Side-chain swaps in a minibinder against a bacterial globin

The starting design is a 78-residue minibinder with three helices, set against a bacterial globin domain-containing protein.

Starting design: SNAMMLLVEGFALMIMAAMAKTRKELEEMKKAVEDYLEDVREDRRRARENGEEEFDDFYDFLEDWAENILRELRKRLQ

Target: MTVQGELLETSFQAIVLHGEAFVTAFYERLFTRFPETRAFFAATDMFEQRKKLQQSLALIVQHMQHPEVLGDMLRELGQRHVTYGIRPEHYPLVGAVLLETFADFLGKHWTQAHHDAWVKGYEAVSSLMLQGTQEPPVA

Predicted starting complex, target first:
């Protein structure tokens, strides 16, 4: 297990401990950064939606006790983006919401090491996405 | 089970769908979300084969989420 993997695992364990607060902050930041996403929740009971996301994250973290599979997951994400038509510039937006939520939630306990590990994680996803779309065009 | 990957992909697709404006973009996003829904269903079958039925509520959540996005996209394409 890498240092980045250990920091990611520790961050996920904090979600389990404080899951309701975390998912509340996540949706608030999502709707602030991407107000257009509100339309997909217009008929949604947001209390129930937050509860379902909290339960989903807790379940996922429980099964991510084996961090050695993270590399396989990142490769598969890159390959599947070609199928869905997701462009690499969209993943930093999701990553930014997650990072900002972790930073807000952990407060003074959010360290530069936590930030660097998360940035490296989603940059790896972006790199796999570019490989999955062959060679990306020059910017 | 690829649960975290499906969750992250769902968020990315939601943001992309929210930003789609032209008819071509809306049609592309509708197809992408439909393909995603098929992958969610396949991953549920795989999880059940592995005895991971505790994930059923998670897959219900993703399907409901994708269906809400599709409903909105279909309204915009009418």
């Amino acid at each position: 297990m890498t240092v980045q993997g250990e920091l990611l695992e520790t961050s996920f364990q904090a979600i389990v401990l404080h899951g309701e607060a975390f998912v509340t902050a996540f949706y608030e930041r999502l709707f602030t950064r991407f107000p257009e996403t509100r339309a997909f929740f217009a008929a949604t009971d947001m209390f129930e939606q937050r509860k379902k996301l909290q339960q989903s994250l807790a379940l996922i973290v429980q099964h991510m006790q084996h961090p050695e599979v993270l590399g396989d997951m990142l490769r598969e994400l890159g390959q599947r983006h070609v199928t869905y038509g997701i462009r690499p510039e969209h993943y930093p937006l999701v990553g930014a919401v997650l990072l900002e939520t972790f930073a807000d939630f952990l407060g003074k306990h959010w360290t530069q090491a936590h930030h660097d590990a998360w940035v490296k994680g989603y940059e790896a996803v972006s790199s796999l996405m570019l490989q999955g779309t062959q060679e990306p065009p020059v910017a | 089970s690829n649960a975290m990957m499906l969750l992250v992909e769902g968020f990315a697709l939601m943001i992309m769908a929210a930003m789609a404006k032209t008819r071509k973009e809306l049609e592309e996003m509708k197809k992408a979300v439909e393909d995603y829904l098929e992958d969610v269903r396949e991953d549920r079958r795989r999880a059940r084969e592995n005895g991971e039925e505790e994930f059923d509520d998670f897959y219900d959540f993703l399907e409901d989420w994708a269906e809400n996005i599709l409903r909105e996209l279909r309204k915009r394409l009418q």

The binder's first helix lays a row of mostly nonpolar side chains against target residues such as Phe26, Phe40, Leu77 and Val94. Its second helix gathers around the target's loop residue Tyr84, and its third runs past target Phe40, Phe41 and the helix from Gln49 to His63. All structures and outcomes here come from computation, and none from measurement. Each step makes one or more swaps in the parent sequence, meaning the best design so far.

1. Binder Met5 touches target Met73, Glu76, Leu77 and Arg80, binder Phe55 touches target Leu59 and His63, and binder Asn68 grazes target Phe40 and Thr44. Do M5R, F55L and N68F make a better binder? No, a far poorer one is predicted. The variant has no reliable placement, so contacts cannot explain the loss.

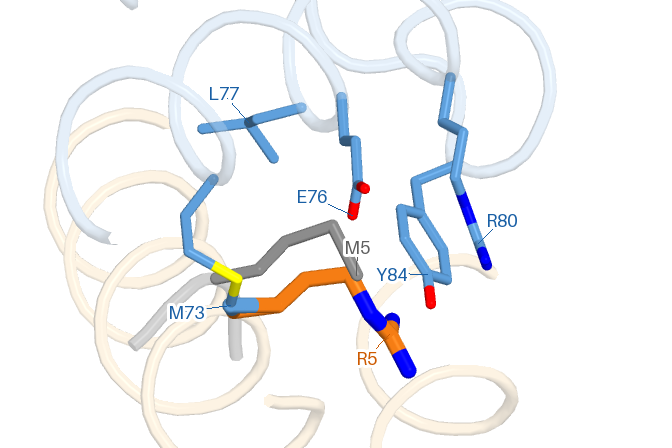
M5R near target Met73, Glu76, Leu77 and Arg80, with the old side chain gray, the new one orange and target residues blue. Each close-up shows one of several predicted models, with close polar atoms joined by dashes; the text counts only contacts that most of the models share.

2. Binder Phe58 rests on target Ser56 and Ile60. Does F58V gain or lose affinity? Neither, by prediction. Valine keeps only the Ser56 contact, which suggests that the ring's reach to Ile60 is dispensable.

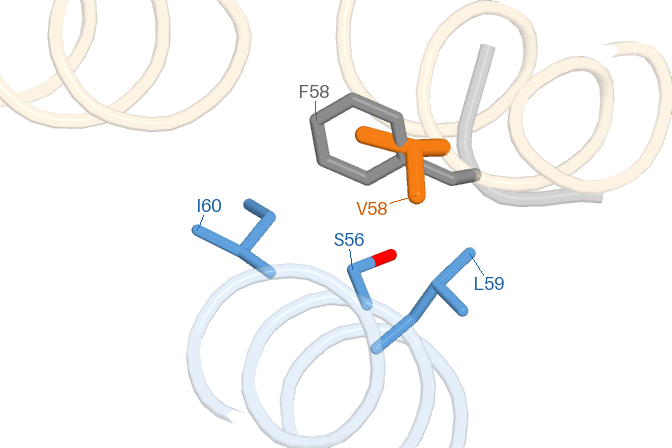
F58V beside target Ser56, Leu59 and Ile60.

3. Binder Leu13 meets target Tyr84 and Ile86, binder Ile15 meets target Leu30, Phe34 and Val94, and binder Phe55 meets target Leu59 and His63. Are L13A, I15E and F55Y together an improvement or a regression? A predicted regression. Ala13 hardly reaches target Ile86, Glu15 lies against target Leu93, and Tyr55 adds a hydrogen bond to His63. Lost nonpolar packing and a charge in oily surroundings may outweigh that bond.

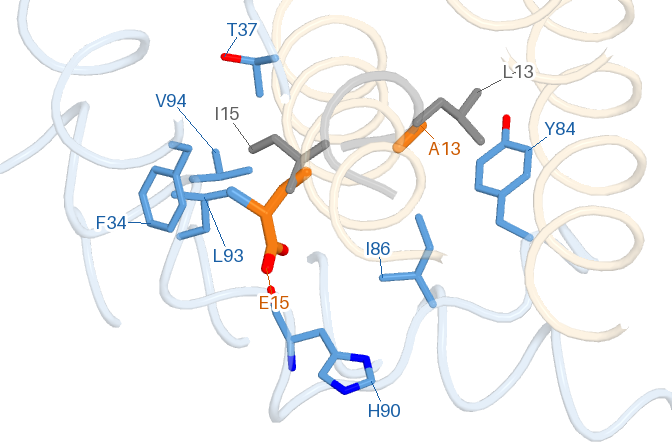
I15E and L13A among target Phe34, Tyr84, Ile86, Leu93 and Val94.

4. Binder Ala12 only brushes target Ile86, Tyr91 and Val94. Would A12I strengthen binding? No, modelled binding stays about the same. Isoleucine packs against all three, so there seems to be room for nonpolar bulk but little reward for it.

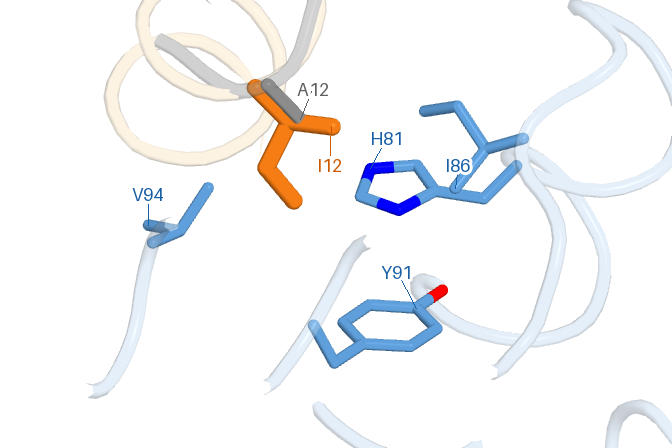
A12I beside target His81, Ile86, Tyr91 and Val94.

5. Binder Met4 contacts target Phe12, Ile60, Met64 and Met73. Binder Glu54 touches target Leu59 and hydrogen-bonds to His63, while binder Phe61 contacts target Gln49, Lys52 and Leu53. Are M4R, E54D and F61D deleterious together? Yes, predicted binding suffers. Arg4 retains only Ile60 and Met73, Asp54 only the hydrogen bond, and Asp61 only Lys52, now with a salt bridge. That charge pair probably cannot repay the lost packing.

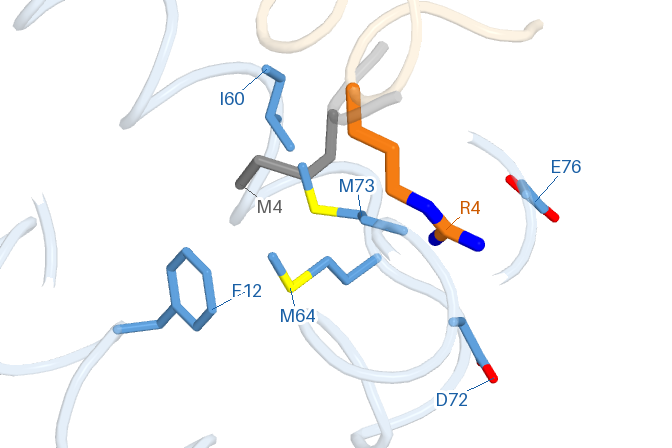
M4R among target Phe12, Ile60, Met64 and Met73.

6. Binder Asp39 forms a salt bridge with target Arg80 and both touches and hydrogen-bonds to target Tyr84. Is the D39F version a better binder? No, the two are predicted to be on par. The ring leans on Arg80 and binder Glu9 picks up a hydrogen bond to Tyr84, which may offset the losses.

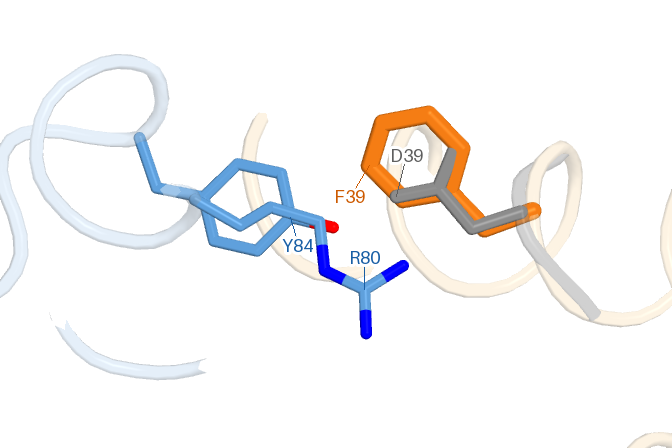
D39F beside target Arg80 and Tyr84.

7. Binder Ala3 touches target Ile60. Does A3P raise or lower affinity? Computed affinity is about unchanged. Proline keeps the contact, and binder Asn2 now meets target Met73. A helix's first turn often tolerates proline, which likely applies here.

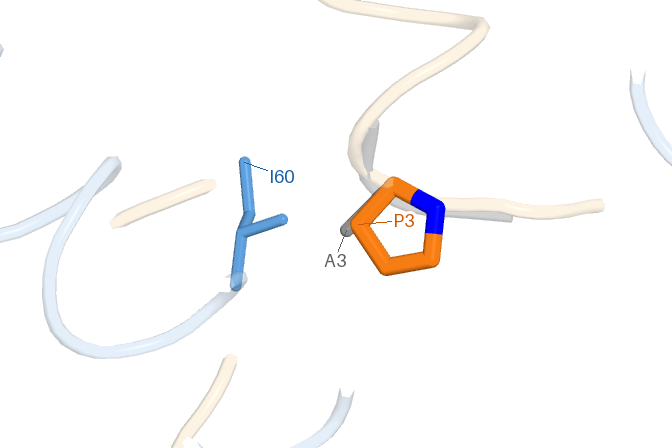
A3P beside target Ile60.

8. Binder Phe55 lies across target Leu59 and His63. Is F55L alone an improvement or a regression? A regression in predicted binding. Leucine scarcely reaches either residue, although binder Glu52 now contacts His63. The broad ring seems to cover this patch better than a shorter, branched side chain.

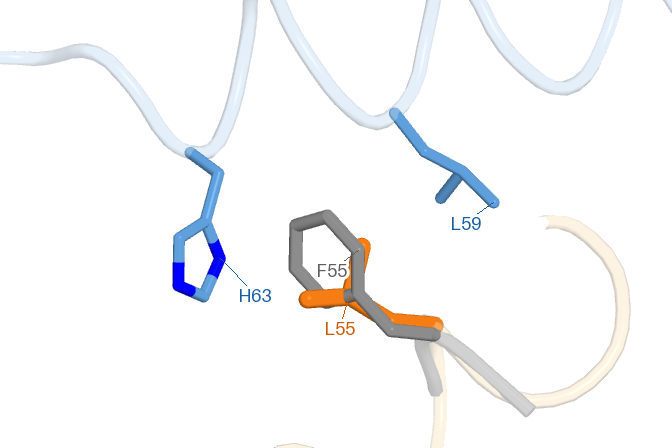
F55L beside target Leu59 and His63.

9. Binder Met14 nestles among target Leu30, Phe40 and Phe41. Would binding get stronger with M14F? No, it is expected to weaken. Phenylalanine keeps all three partners and adds target Thr37, so the contacts do not explain the loss. Flexible methionine may simply fit better than a rigid ring.

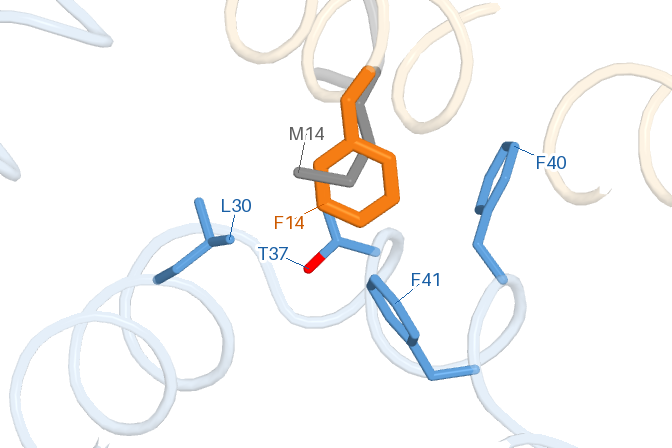
M14F among target Leu30, Thr37, Phe40 and Phe41.

10. Binder Phe58 sits against target Ser56 and Ile60. Is F58W harmful to binding? Yes, it is predicted to be. No dependable bound structure emerges. Since valine is tolerated here, tryptophan may be too bulky.

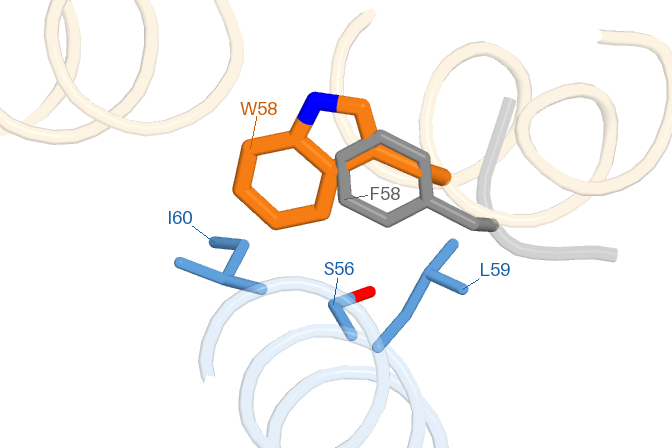
F58W near target Ser56, Leu59 and Ile60.

11. Binder Asn2 grazes target Glu76 and Arg80, binder Phe61 meets target Gln49, Lys52 and Leu53, and binder Ile69 meets target Phe40. Do N2K, F61Y and I69K give a better binder? No, the prediction is far poorer. The variant's position is too uncertain to read contacts from, and no single swap can be blamed.

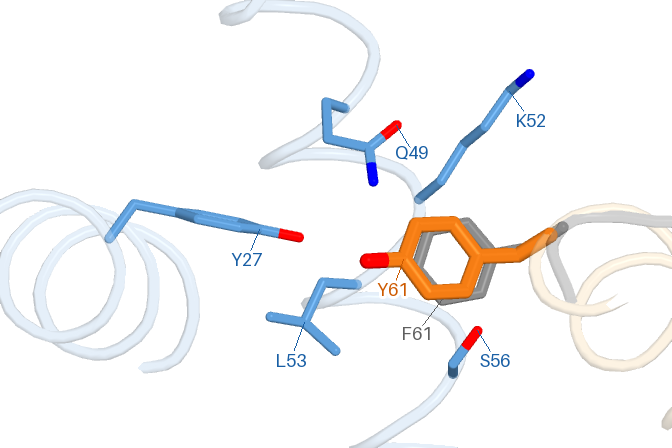
F61Y laid onto the parent sequence's pose, near target Tyr27, Gln49, Lys52 and Leu53.

12. Binder Tyr36 leans on target Tyr84. Does Y36I gain or lose affinity? It loses predicted affinity. Isoleucine still touches Tyr84, but the first helix changes partners: binder Met5 leaves target Met73 and Glu76, for example, while binder Val8 reaches target Tyr122. The ring at position 36 may help set how the binder sits.

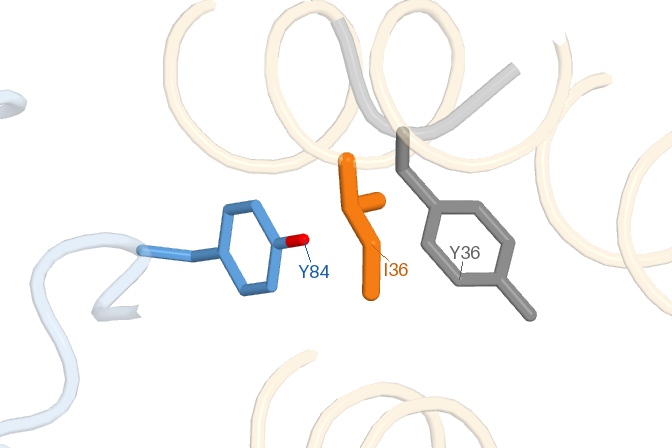
Y36I beside target Tyr84.

13. Binder Ala3 touches target Ile60, binder Met29 has no lasting target contact, and binder Phe58 touches target Ser56 and Ile60. Are A3P, M29A and F58V an improvement or a regression? Neither; computed binding is on par. Pro3 just brushes Ile60, Ala29 stays off the interface, and Val58 keeps Ser56. This agrees with the neutral results of A3P and F58V alone.

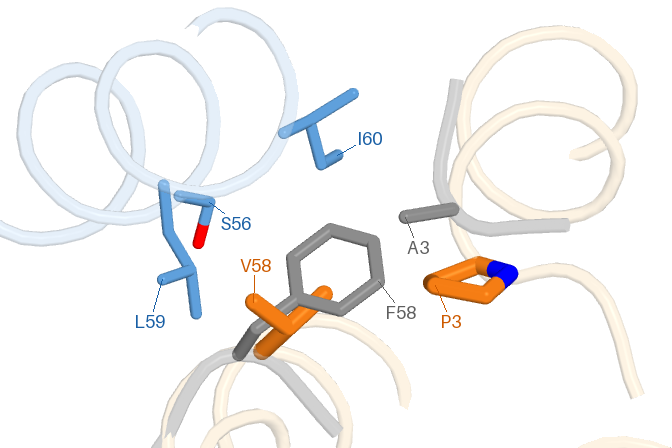
F58V and A3P near target Ser56, Leu59 and Ile60.

14. Binder Glu9 contacts target Leu77 and Tyr84 and forms a salt bridge with target Arg80. Would E9Q strengthen binding? Yes, modelled binding gets stronger, and this variant becomes the parent sequence. Gln9 hydrogen-bonds to the backbone of target Val82 and packs against target Tyr84, Ile86 and Met129. A neutral amide can donate a hydrogen bond and is easier to bury than a carboxylate, which probably suits this loop.

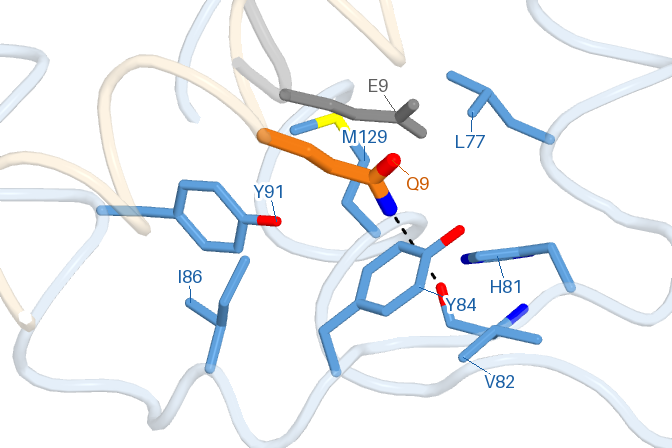
E9Q among target Leu77, Val82, Tyr84, Ile86 and Met129.

15. In the starting structure, binder Ala3 meets target Ile60 and binder Phe58 meets target Ser56 and Ile60. Binder Glu52, in a loop, has no stable target partner. Are A3P, E52L and F58V deleterious? No, they bring a large predicted advantage and join E9Q in the parent sequence. Val58 touches target Ser56 and Leu59, while Pro3 and Leu52 make no persistent target contact. New hydrogen bonds link binder Asn2 to the backbone of target Met73, and the backbone of binder Asp57 to target Ser56. The binder seems to settle differently, but the credit cannot be assigned, since step 13 also differs at positions 9 and 29.

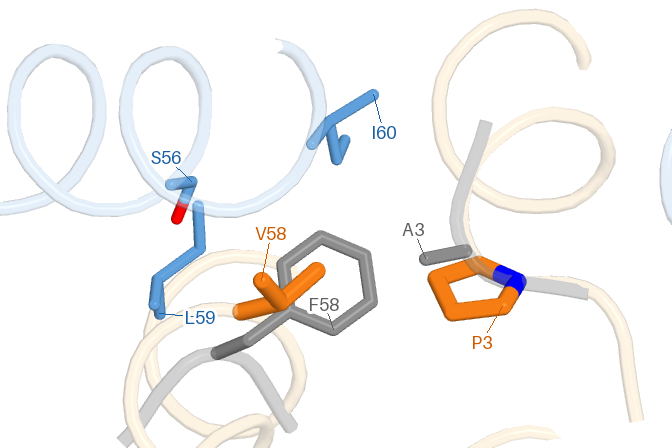
F58V and A3P beside target Ser56, Leu59 and Ile60.

16. Binder Gln9 hydrogen-bonds to the backbone of target Val82, binder Glu54 to target His63, and binder Trp65 rests on target Phe26, Tyr27 and Phe41. Do Q9L, E54D and W65R make a better binder? No, a much poorer one is predicted. Leu9 touches target Leu77 and Tyr84 without the hydrogen bond, and Asp54 only grazes target Leu59. Arg65 keeps Phe41 and hydrogen-bonds to target Thr44, Gln49 and the Phe40 backbone. These bonds apparently cannot replace the old ones and the aromatic packing.

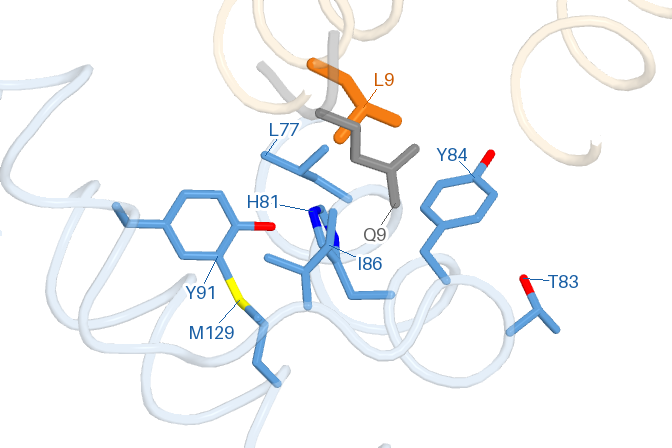
Q9L among target Leu77, Tyr84, Ile86 and Met129.

17. Binder Ala12 now rests on target Ile86. Does A12K gain or lose affinity? Computed affinity drops sharply. Lysine reaches target Ile86, Tyr91 and Val94, and binder Asn2 loses its bond to target Met73. Isoleucine meets the same trio harmlessly in step 4, albeit in an earlier parent sequence, so buried charge is a likelier cause than size.

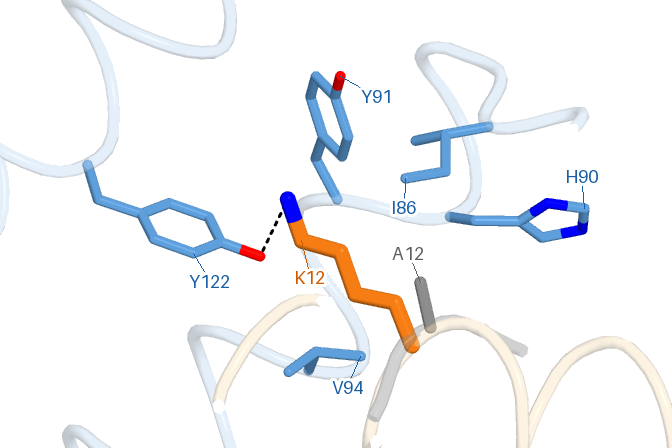
A12K among target Ile86, His90, Tyr91 and Val94.

18. Binder Ala17 sits against target Phe40. Is A17S an improvement or a regression? A regression, as modelled. Serine keeps the contact, but binder Asn68 leaves Phe40 and binder Asp57 loses its bond to target Ser56, while the binder's first two residues gain backbone bonds to target Glu76. A hydroxyl may suit both the helix and the neighboring ring less well than alanine's plain methyl.

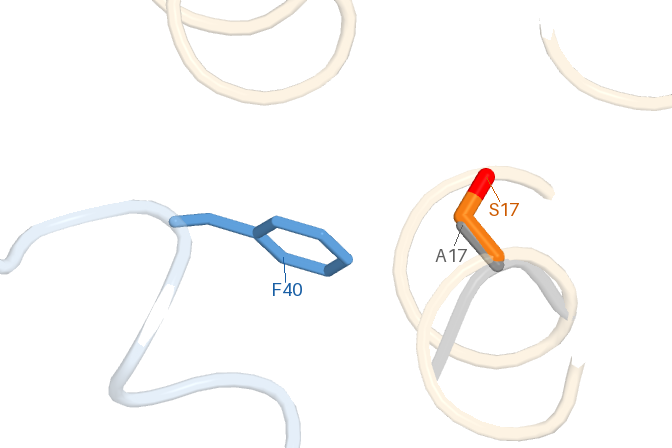
A17S beside target Phe40.

19. Binder Asp39 hydrogen-bonds to target Tyr84, binder Phe55 covers target Leu59 and His63, and the backbone of binder Asp57 bonds to target Ser56. Would D39F, F55M and D57N strengthen binding? No, it is expected to weaken greatly. Phe39 has no regular target partner, Met55 adds target Ile60 to the old contacts, and Asn57 only skims Ser56 and Leu59. The lost hydrogen bonds may contribute, though D39F alone is neutral in an earlier parent sequence.

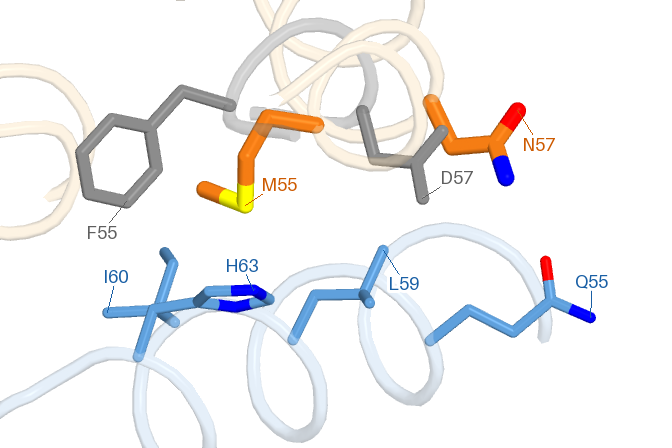
F55M and D57N near target Gln55, Leu59, Ile60 and His63.

The best design overall comes from step 15. It carries A3P, E9Q, E52L and F58V, has a confidently modelled interface, and is predicted to bind far better than the starting design.

Final design: SNPMMLLVQGFALMIMAAMAKTRKELEEMKKAVEDYLEDVREDRRRARENGLEEFDDVYDFLEDWAENILRELRKRLQ

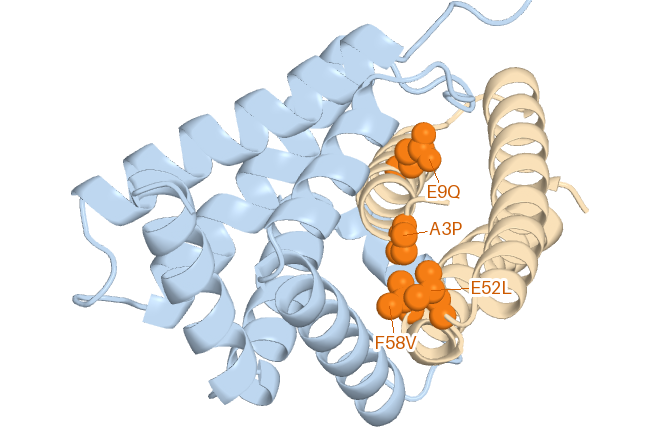
The final complex, with the target pale blue, the binder pale orange and the side chains that differ from the start as orange spheres.

Against this target, the predictions favor a largely nonpolar first helix. Binder Met4, Met5, Val8, Phe11, Leu13, Met14, Ile15 and Met16 carry its packing, with methionine preferred to phenylalanine at 14 and alanine to serine at 17. Binder position 9 does best with glutamine, which bonds to the target's loop backbone, and position 12 accepts alanine or isoleucine.

On the other helices, the predictions favor aromatic rings at binder position 36, against target Tyr84, and at 55, against target Leu59 and His63. The best design also keeps binder Phe61 and Trp65 for packing and Asp39 and Glu54 for hydrogen bonds, though no single swap shows them to be necessary. Valine suffices at 58, and its predicted benefit appears only alongside binder Pro3, Gln9 and Leu52. The predictions disfavor charges facing the target's nonpolar patches, most clearly lysine at binder position 12, as well as tryptophan at 58 and smaller branched side chains at 36 or 55.